Scientist: What is the target, and where does the binder sit?

Colleague: It is a DNA-binding MarR family transcriptional regulator from Alphaproteobacteria. The site is mostly helical, with nonpolar patches and several charged residues.

Scientist: The target sequence is: MSLPDGEVDPLISSRVRAGILAFLSDRGAADFTELGAVLELANNTLSSHLQRLEAAGYIELRRGFLGRKPRTRVVLTQTGRTAWATHLDRLG

The starting design, a 66-residue minibinder, is: SPEFLKLIISKLLEDEKKAKTLIEMTIIISLYSKKLSDPKDKEILRKVHEKSVKEFDKRYKKEAAQ

This is the structural model for those sequences.
């Protein structure tokens, strides 16, 4: 789906997804649990929003370990960074 | 420019006082940080924002208790 001039990106118009992209824009990446704690989101809610952002190519989910604990890192892609920058320009 | 940084800090603080959620706080810092080009100035703004987030918790708890 293409965006006309001046129209808000529908994936970013959600306050939750905007908050996710805003946080990642500053940090580059975050752990899933950190992101949930900062934004005060239940795991299933956060996961649903991240799946939408991942499907759009705005983030990548990287599963791994920190020491012995499994971790999921959420990483902002260049496409997501560009989409967020465009959104910020429209907010003015 | 030190004067521009001061202006941006002032505007950040004004908008963060109005925020009702951490999501809003996060969006606000992103908006104002974009207006700065020097990474050192961005870091100063981020530190101001961190203090605002800590004060947000106190404000939120106070409002919930009233």
């Amino acid at each position: 789906m293409s965006l006309p001039d001046g129209e808000v990106d529908p994936l970013i118009s959600s306050r939750v997804r905007a908050g996710i992209l805003a946080f990642l824009s500053d940090r580059g990446a975050a752990d899933f649990t950190e992101l949930g704690a900062v934004l005060e989101l239940a795991n299933n809610t956060l996961s649903s929003h991240l799946q939408r952002l991942e499907a759009a190519g705005y983030i990548e989910l990287r599963r791994g370990f920190l020491g012995r604990k499994p971790r999921t890192r959420v990483v902002l892609t260049q496409t997501g960074r560009t989409a967020w920058a465009t959104h910020l320009d429209r907010l003015g | 420019s030190p004067e521009f940084l001061k202006l941006i800090i002032s505007k950040l603080l004004e908008d963060e006082k109005k925020a009702k959620t951490l999501i809003e706080m996060t969006i606000i810092i992103s908006l104002y940080s974009k207006k700065l080009s020097d990474p050192k100035d961005k870091e100063i703004l981020r530190k101001v924002h961190e203090k605002s987030v800590k004060e947000f918790d106190k404000r939120y708890k106070k409002e919930a208790a009233q």

Colleague: It meets the target through its second helix. Every structure and outcome here is computed rather than measured, with binding predicted from how a model scores the interface.

Scientist: The first step is Leu31→Tyr, in that helix, where the leucine rests against target Leu88 and Leu91. What happens?

Colleague: It ranks higher and becomes the parent, the design that subsequent edits build on. Tyrosine keeps both contacts, while binder Thr26 gains target Leu39, binder Lys34 gains target Ala85, and binder Ser30 hydrogen-bonds to target Ser25. The larger ring may seat the helix more snugly.

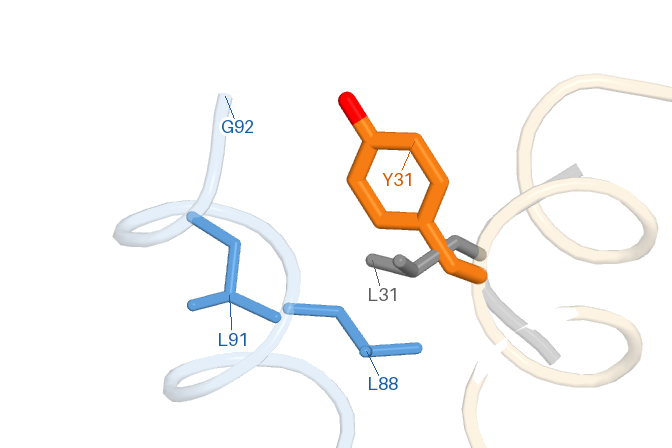
Leu31→Tyr with target Leu88, Leu91 and Gly92, showing the old side chain in gray, the new in orange and target residues in blue. In every panel, a dashed line is a polar contact in that particular model; the description keeps to bonds found in a majority of the models.

Scientist: And Lys34→His, a turn further along? The lysine touches target Ala85 and Leu88 and forms a salt bridge with Asp89.

Colleague: Predicted binding is greatly improved, and the edit is kept. Histidine retains the packing and hydrogen-bonds to Asp89. Its compact ring probably suits this spot better than a long, flexible chain.

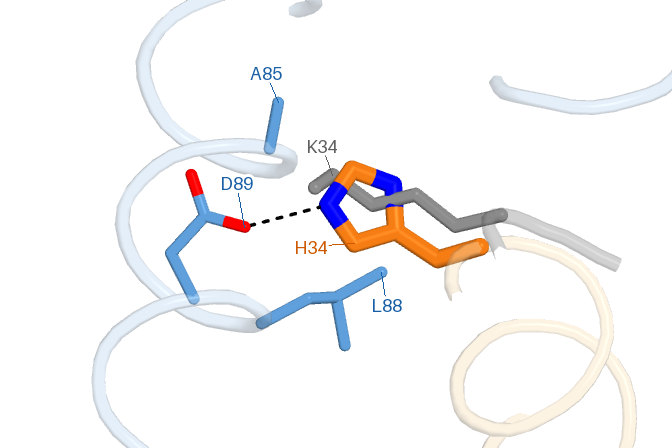
Lys34→His with target Ala85, Leu88 and Asp89.

Scientist: In the binder's third helix, Arg46 makes a salt bridge with target Asp26. What about Arg46→Asn?

Colleague: That ranks lower, so arginine stays. Asparagine only grazes Asp26, and losing the positive charge or the reach may explain the drop.

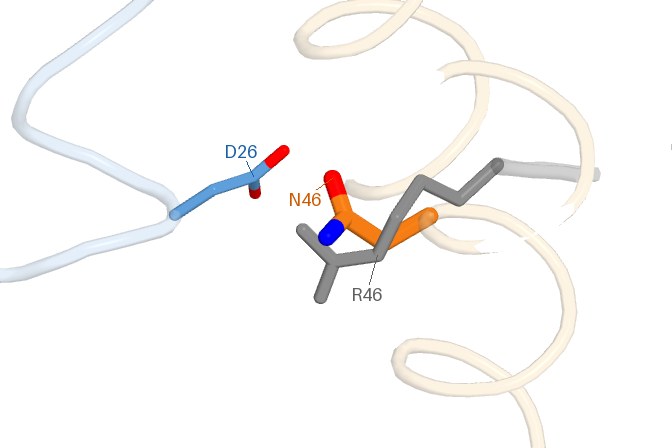
Arg46→Asn with target Asp26.

Scientist: Lys20→Glu changes a binder loop residue with no consistent target contact. Does it matter?

Colleague: The variant is far less likely to bind, by the model, and is set aside. Glutamate finds no lasting partner either, but the binder shifts on the target. Direct contacts do not explain the result.

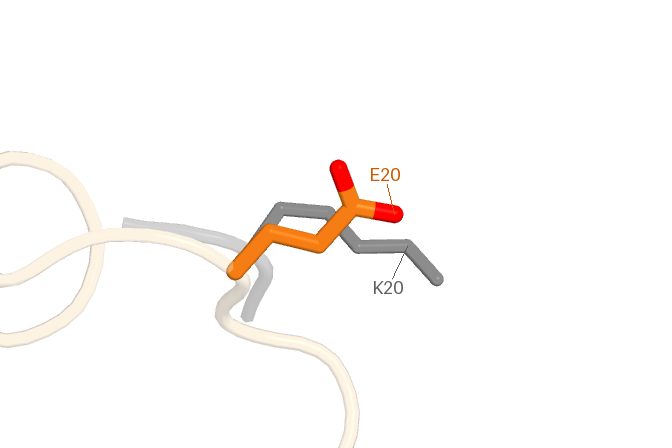
Lys20→Glu, with no target residue near enough to draw.

Scientist: Back in the second helix, binder Leu22 lies against Glu40 in a target loop. How does Leu22→Val fare?

Colleague: It is superior by the score and becomes the parent. The smaller valine still touches Glu40, so the contacts offer no clear reason.

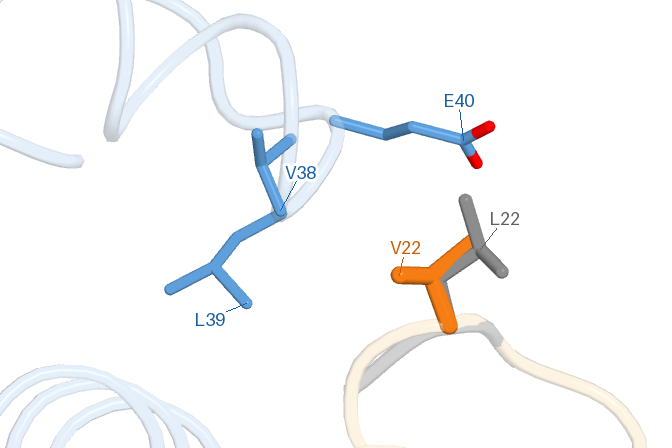
Leu22→Val with target Val38, Leu39 and Glu40.

Scientist: What about Tyr31→Glu? In this parent, the tyrosine touches target Leu88 and Leu91 and hydrogen-bonds to the backbone of Gly92.

Colleague: Predicted binding is sharply reduced, so tyrosine remains. Glutamate holds no stable contact and the binder moves. Binder His34 loses target Ala85, and binder Lys35 loses its own hydrogen bond to the Gly92 backbone. The target's leucines presumably favor a greasy or aromatic partner over a carboxylate.

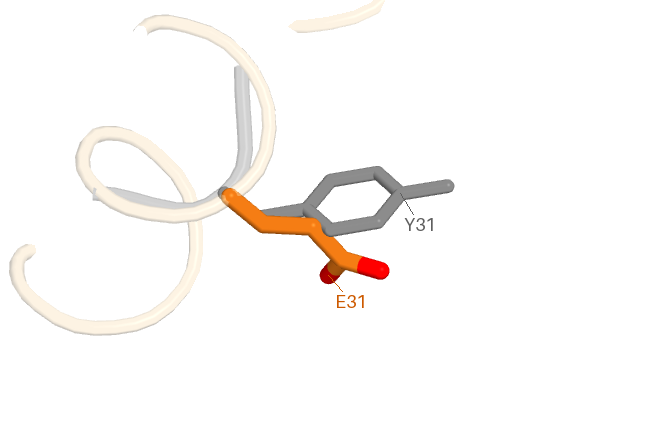
Tyr31→Glu, with the old binder overlaid on the new pose and no target residue near enough to draw.

Scientist: Binder His34 sits against target Ala85 and Leu88 and hydrogen-bonds to Asp89. What does His34→Leu do?

Colleague: It ranks far below the parent. Leucine keeps only Leu88, and binder Tyr31 and Lys35 lose their bonds to target Gly92. Binder Ile27 gains target Trp84, but binder Asp57 comes near the similarly charged target Glu40. A polar link to Asp89 probably helps hold this end of the helix.

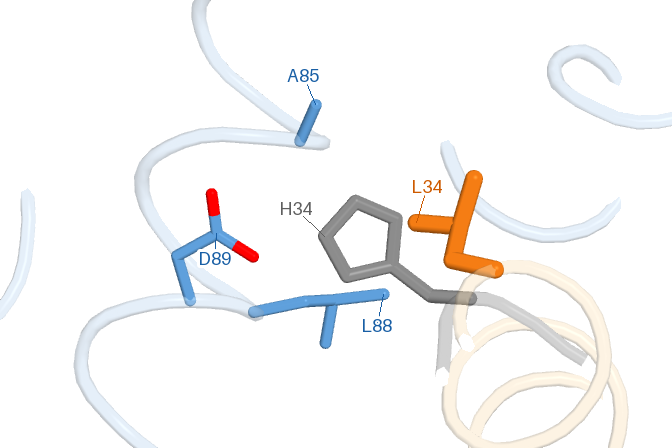
His34→Leu with target Ala85, Leu88 and Asp89.

Scientist: And Ile23→Glu? This second-helix isoleucine nestles against target Arg15, Val16 and Leu39.

Colleague: The edit is predicted to be strongly deleterious and is dropped. Glutamate touches target Gly19 instead. Nearby, target Leu39 trades binder Thr26 for Val22, and binder Ile27 picks up target Arg15 and Trp84. A charge is likely costly on this largely nonpolar patch.

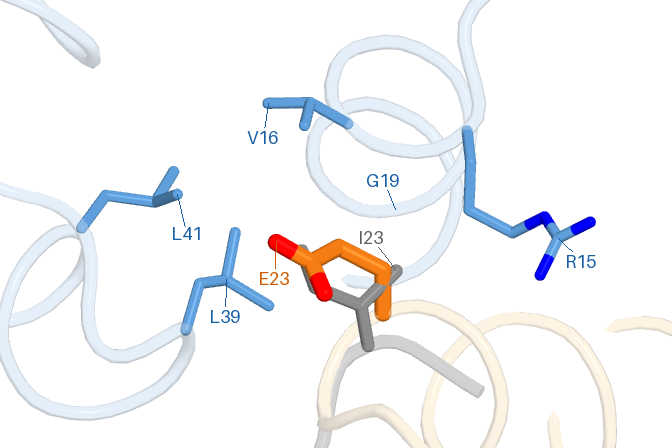
Ile23→Glu with target Arg15, Val16, Gly19, Leu39 and Leu41.

Scientist: Next door, binder Glu24 forms a salt bridge with target Arg15. What comes of Glu24→Val?

Colleague: It is far inferior by the score, so glutamate stays. The model cannot place this variant reliably, leaving its contacts unknown. Valine cannot pair with arginine's charge, which is a plausible cause.

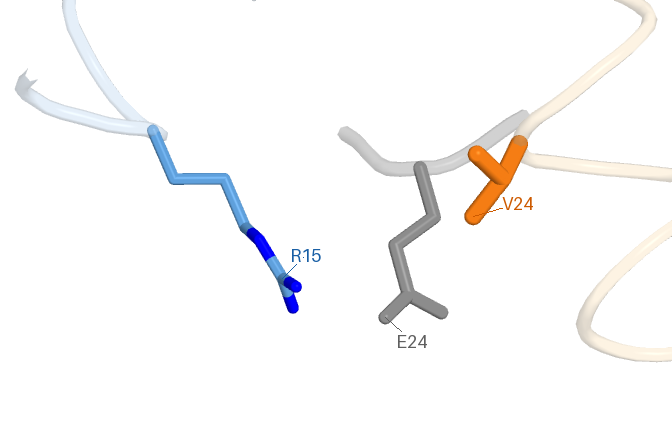
Glu24→Val with target Arg15, the variant overlaid on the earlier design's pose.

Scientist: How about His34→Arg, again replacing the histidine that meets target Ala85, Leu88 and Asp89?

Colleague: Predicted binding is reduced, and histidine is retained. Arginine keeps the packing and forms a salt bridge with Asp89, as lysine does. Both trail histidine, suggesting that a compact polar shape matters more here than a full charge.

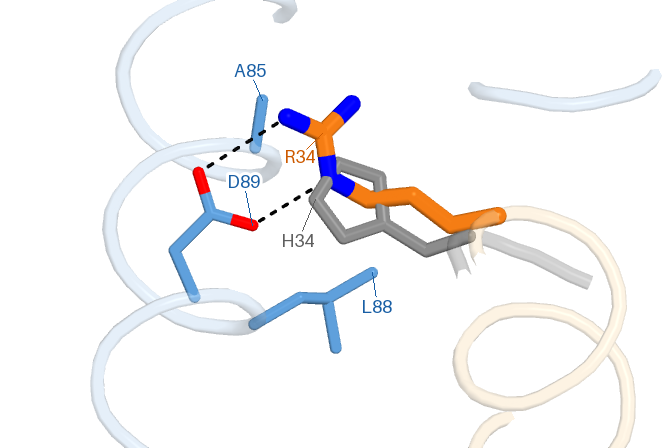
His34→Arg with target Ala85, Leu88 and Asp89.

Scientist: Binder Ile27, in the second helix, covers target Ala18 and Gly19. What happens with Ile27→Ser?

Colleague: By the model, it is much less likely to bind than the parent. Serine scarcely reaches target Ala18, Gly19 and Ala22. Such small residues probably leave room that needs a bulkier nonpolar side chain.

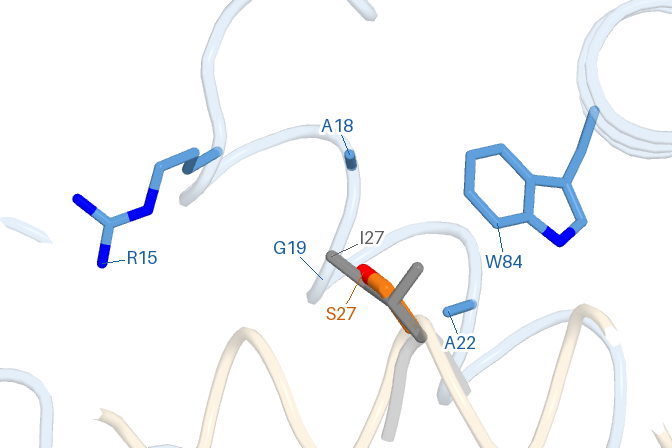
Ile27→Ser with target Arg15, Ala18, Gly19, Ala22 and Trp84.

Scientist: A turn along, binder Ser30 touches target Ala22 and Trp84, with hydrogen bonds to Ser25 and Trp84. And Ser30→Tyr?

Colleague: That step ranks far lower, so serine stays. No trustworthy arrangement of the complex emerges. The ring may simply be too large for the space serine occupies.

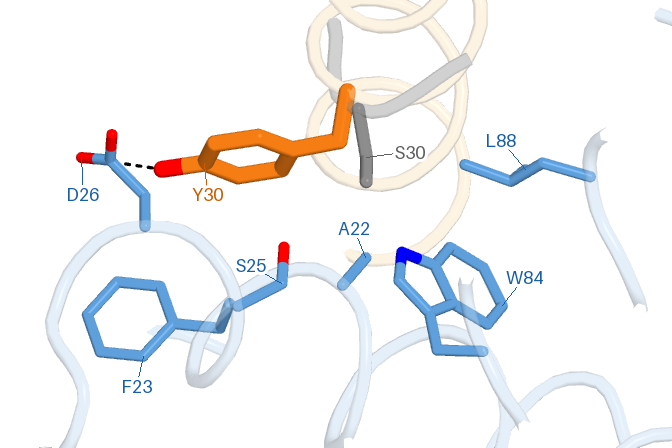
Ser30→Tyr with target Ala22, Phe23, Ser25, Asp26, Trp84 and Leu88.

Scientist: What about Ile23→Lys, at the isoleucine lying against target Arg15, Val16 and Leu39?

Colleague: Predicted binding is greatly reduced, and the parent stands. Lysine keeps Val16 and Leu39 but loses Arg15, which may repel it. Since both charges fare poorly, the position seems to need an uncharged, hydrophobic residue.

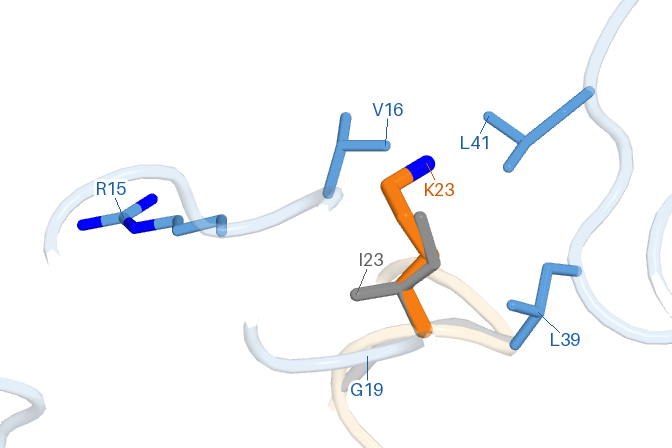
Ile23→Lys with target Arg15, Val16, Gly19, Leu39 and Leu41.

Scientist: Tyr60, in the binder's third helix, has no persistent contact with the target. How does Tyr60→Arg do?

Colleague: It is predicted to be beneficial and is carried forward. Arginine forms a salt bridge with target Glu40, and binder Val22 gains target Leu39. The charge pair likely gives the third helix another anchor.

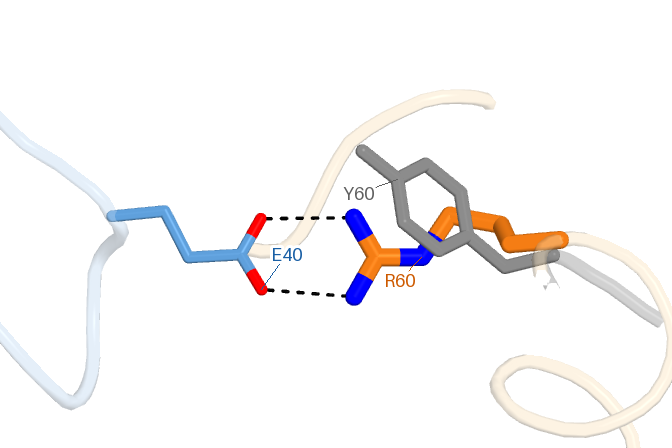
Tyr60→Arg with target Glu40.

Scientist: And Thr26→Ser? This second-helix threonine contacts target Ala22, Phe23 and Leu39.

Colleague: It is inferior by the score and is not kept. Serine hydrogen-bonds to the backbone of target Gly19 and Phe23 but gives up the packing. Threonine's methyl group appears to be worth more than those bonds.

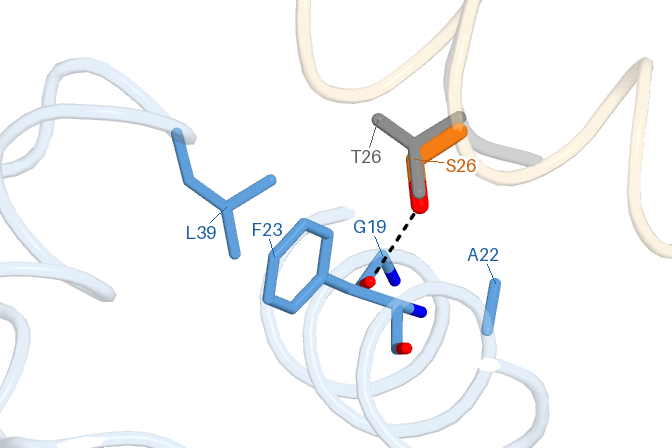
Thr26→Ser with target Gly19, Ala22, Phe23 and Leu39.

Scientist: What does Arg46→Lys do, given the arginine's salt bridge with target Asp26?

Colleague: Predicted binding is essentially unchanged, and the parent keeps arginine. Lysine, like asparagine, only brushes Asp26, yet it carries no clear penalty. Perhaps a nearby positive charge suffices without a close bridge.

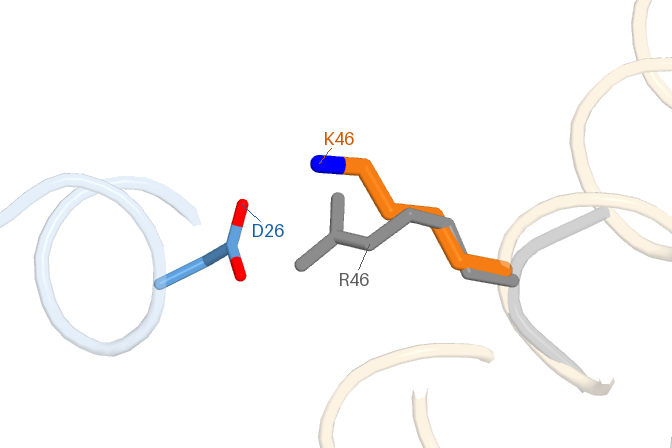
Arg46→Lys with target Asp26.

Scientist: Which design ranks highest overall?

Colleague: The one combining Leu22→Val, Leu31→Tyr, Lys34→His and Tyr60→Arg, which the model finds far more likely to bind than the start. Its sequence is: SPEFLKLIISKLLEDEKKAKTVIEMTIIISYYSHKLSDPKDKEILRKVHEKSVKEFDKRRKKEAAQ

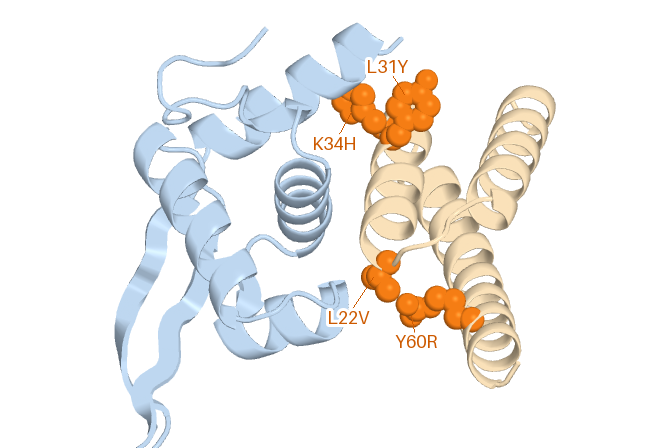
The final complex, with the target in pale blue, the binder in pale orange and side chains that differ from the start as orange spheres.

Scientist: So what does this target want from a binder?

Colleague: The predictions favor a helix with a nonpolar face: binder Ile23 against target Val16 and Leu39, binder Ile27 over target Ala18 and Gly19, and binder Thr26 against target Ala22 and Phe23. They favor a small Ser30 on the binder beside target Trp84, an aromatic Tyr31 on target Leu88 and Leu91, and a compact, polar His34 facing target Asp89. At binder position 22, valine is preferred to leucine.

Around that core, they favor positive side chains at binder positions 46 and 60, near target Asp26 and Glu40. Binder Lys20 and Glu24 also seem worth keeping, although neither is among the final design's steady contacts. They argue against either charge at binder position 23, an acid at 31, shrinking 26 or 27 to serine, a bulky ring at 30, and a purely hydrophobic residue at 34.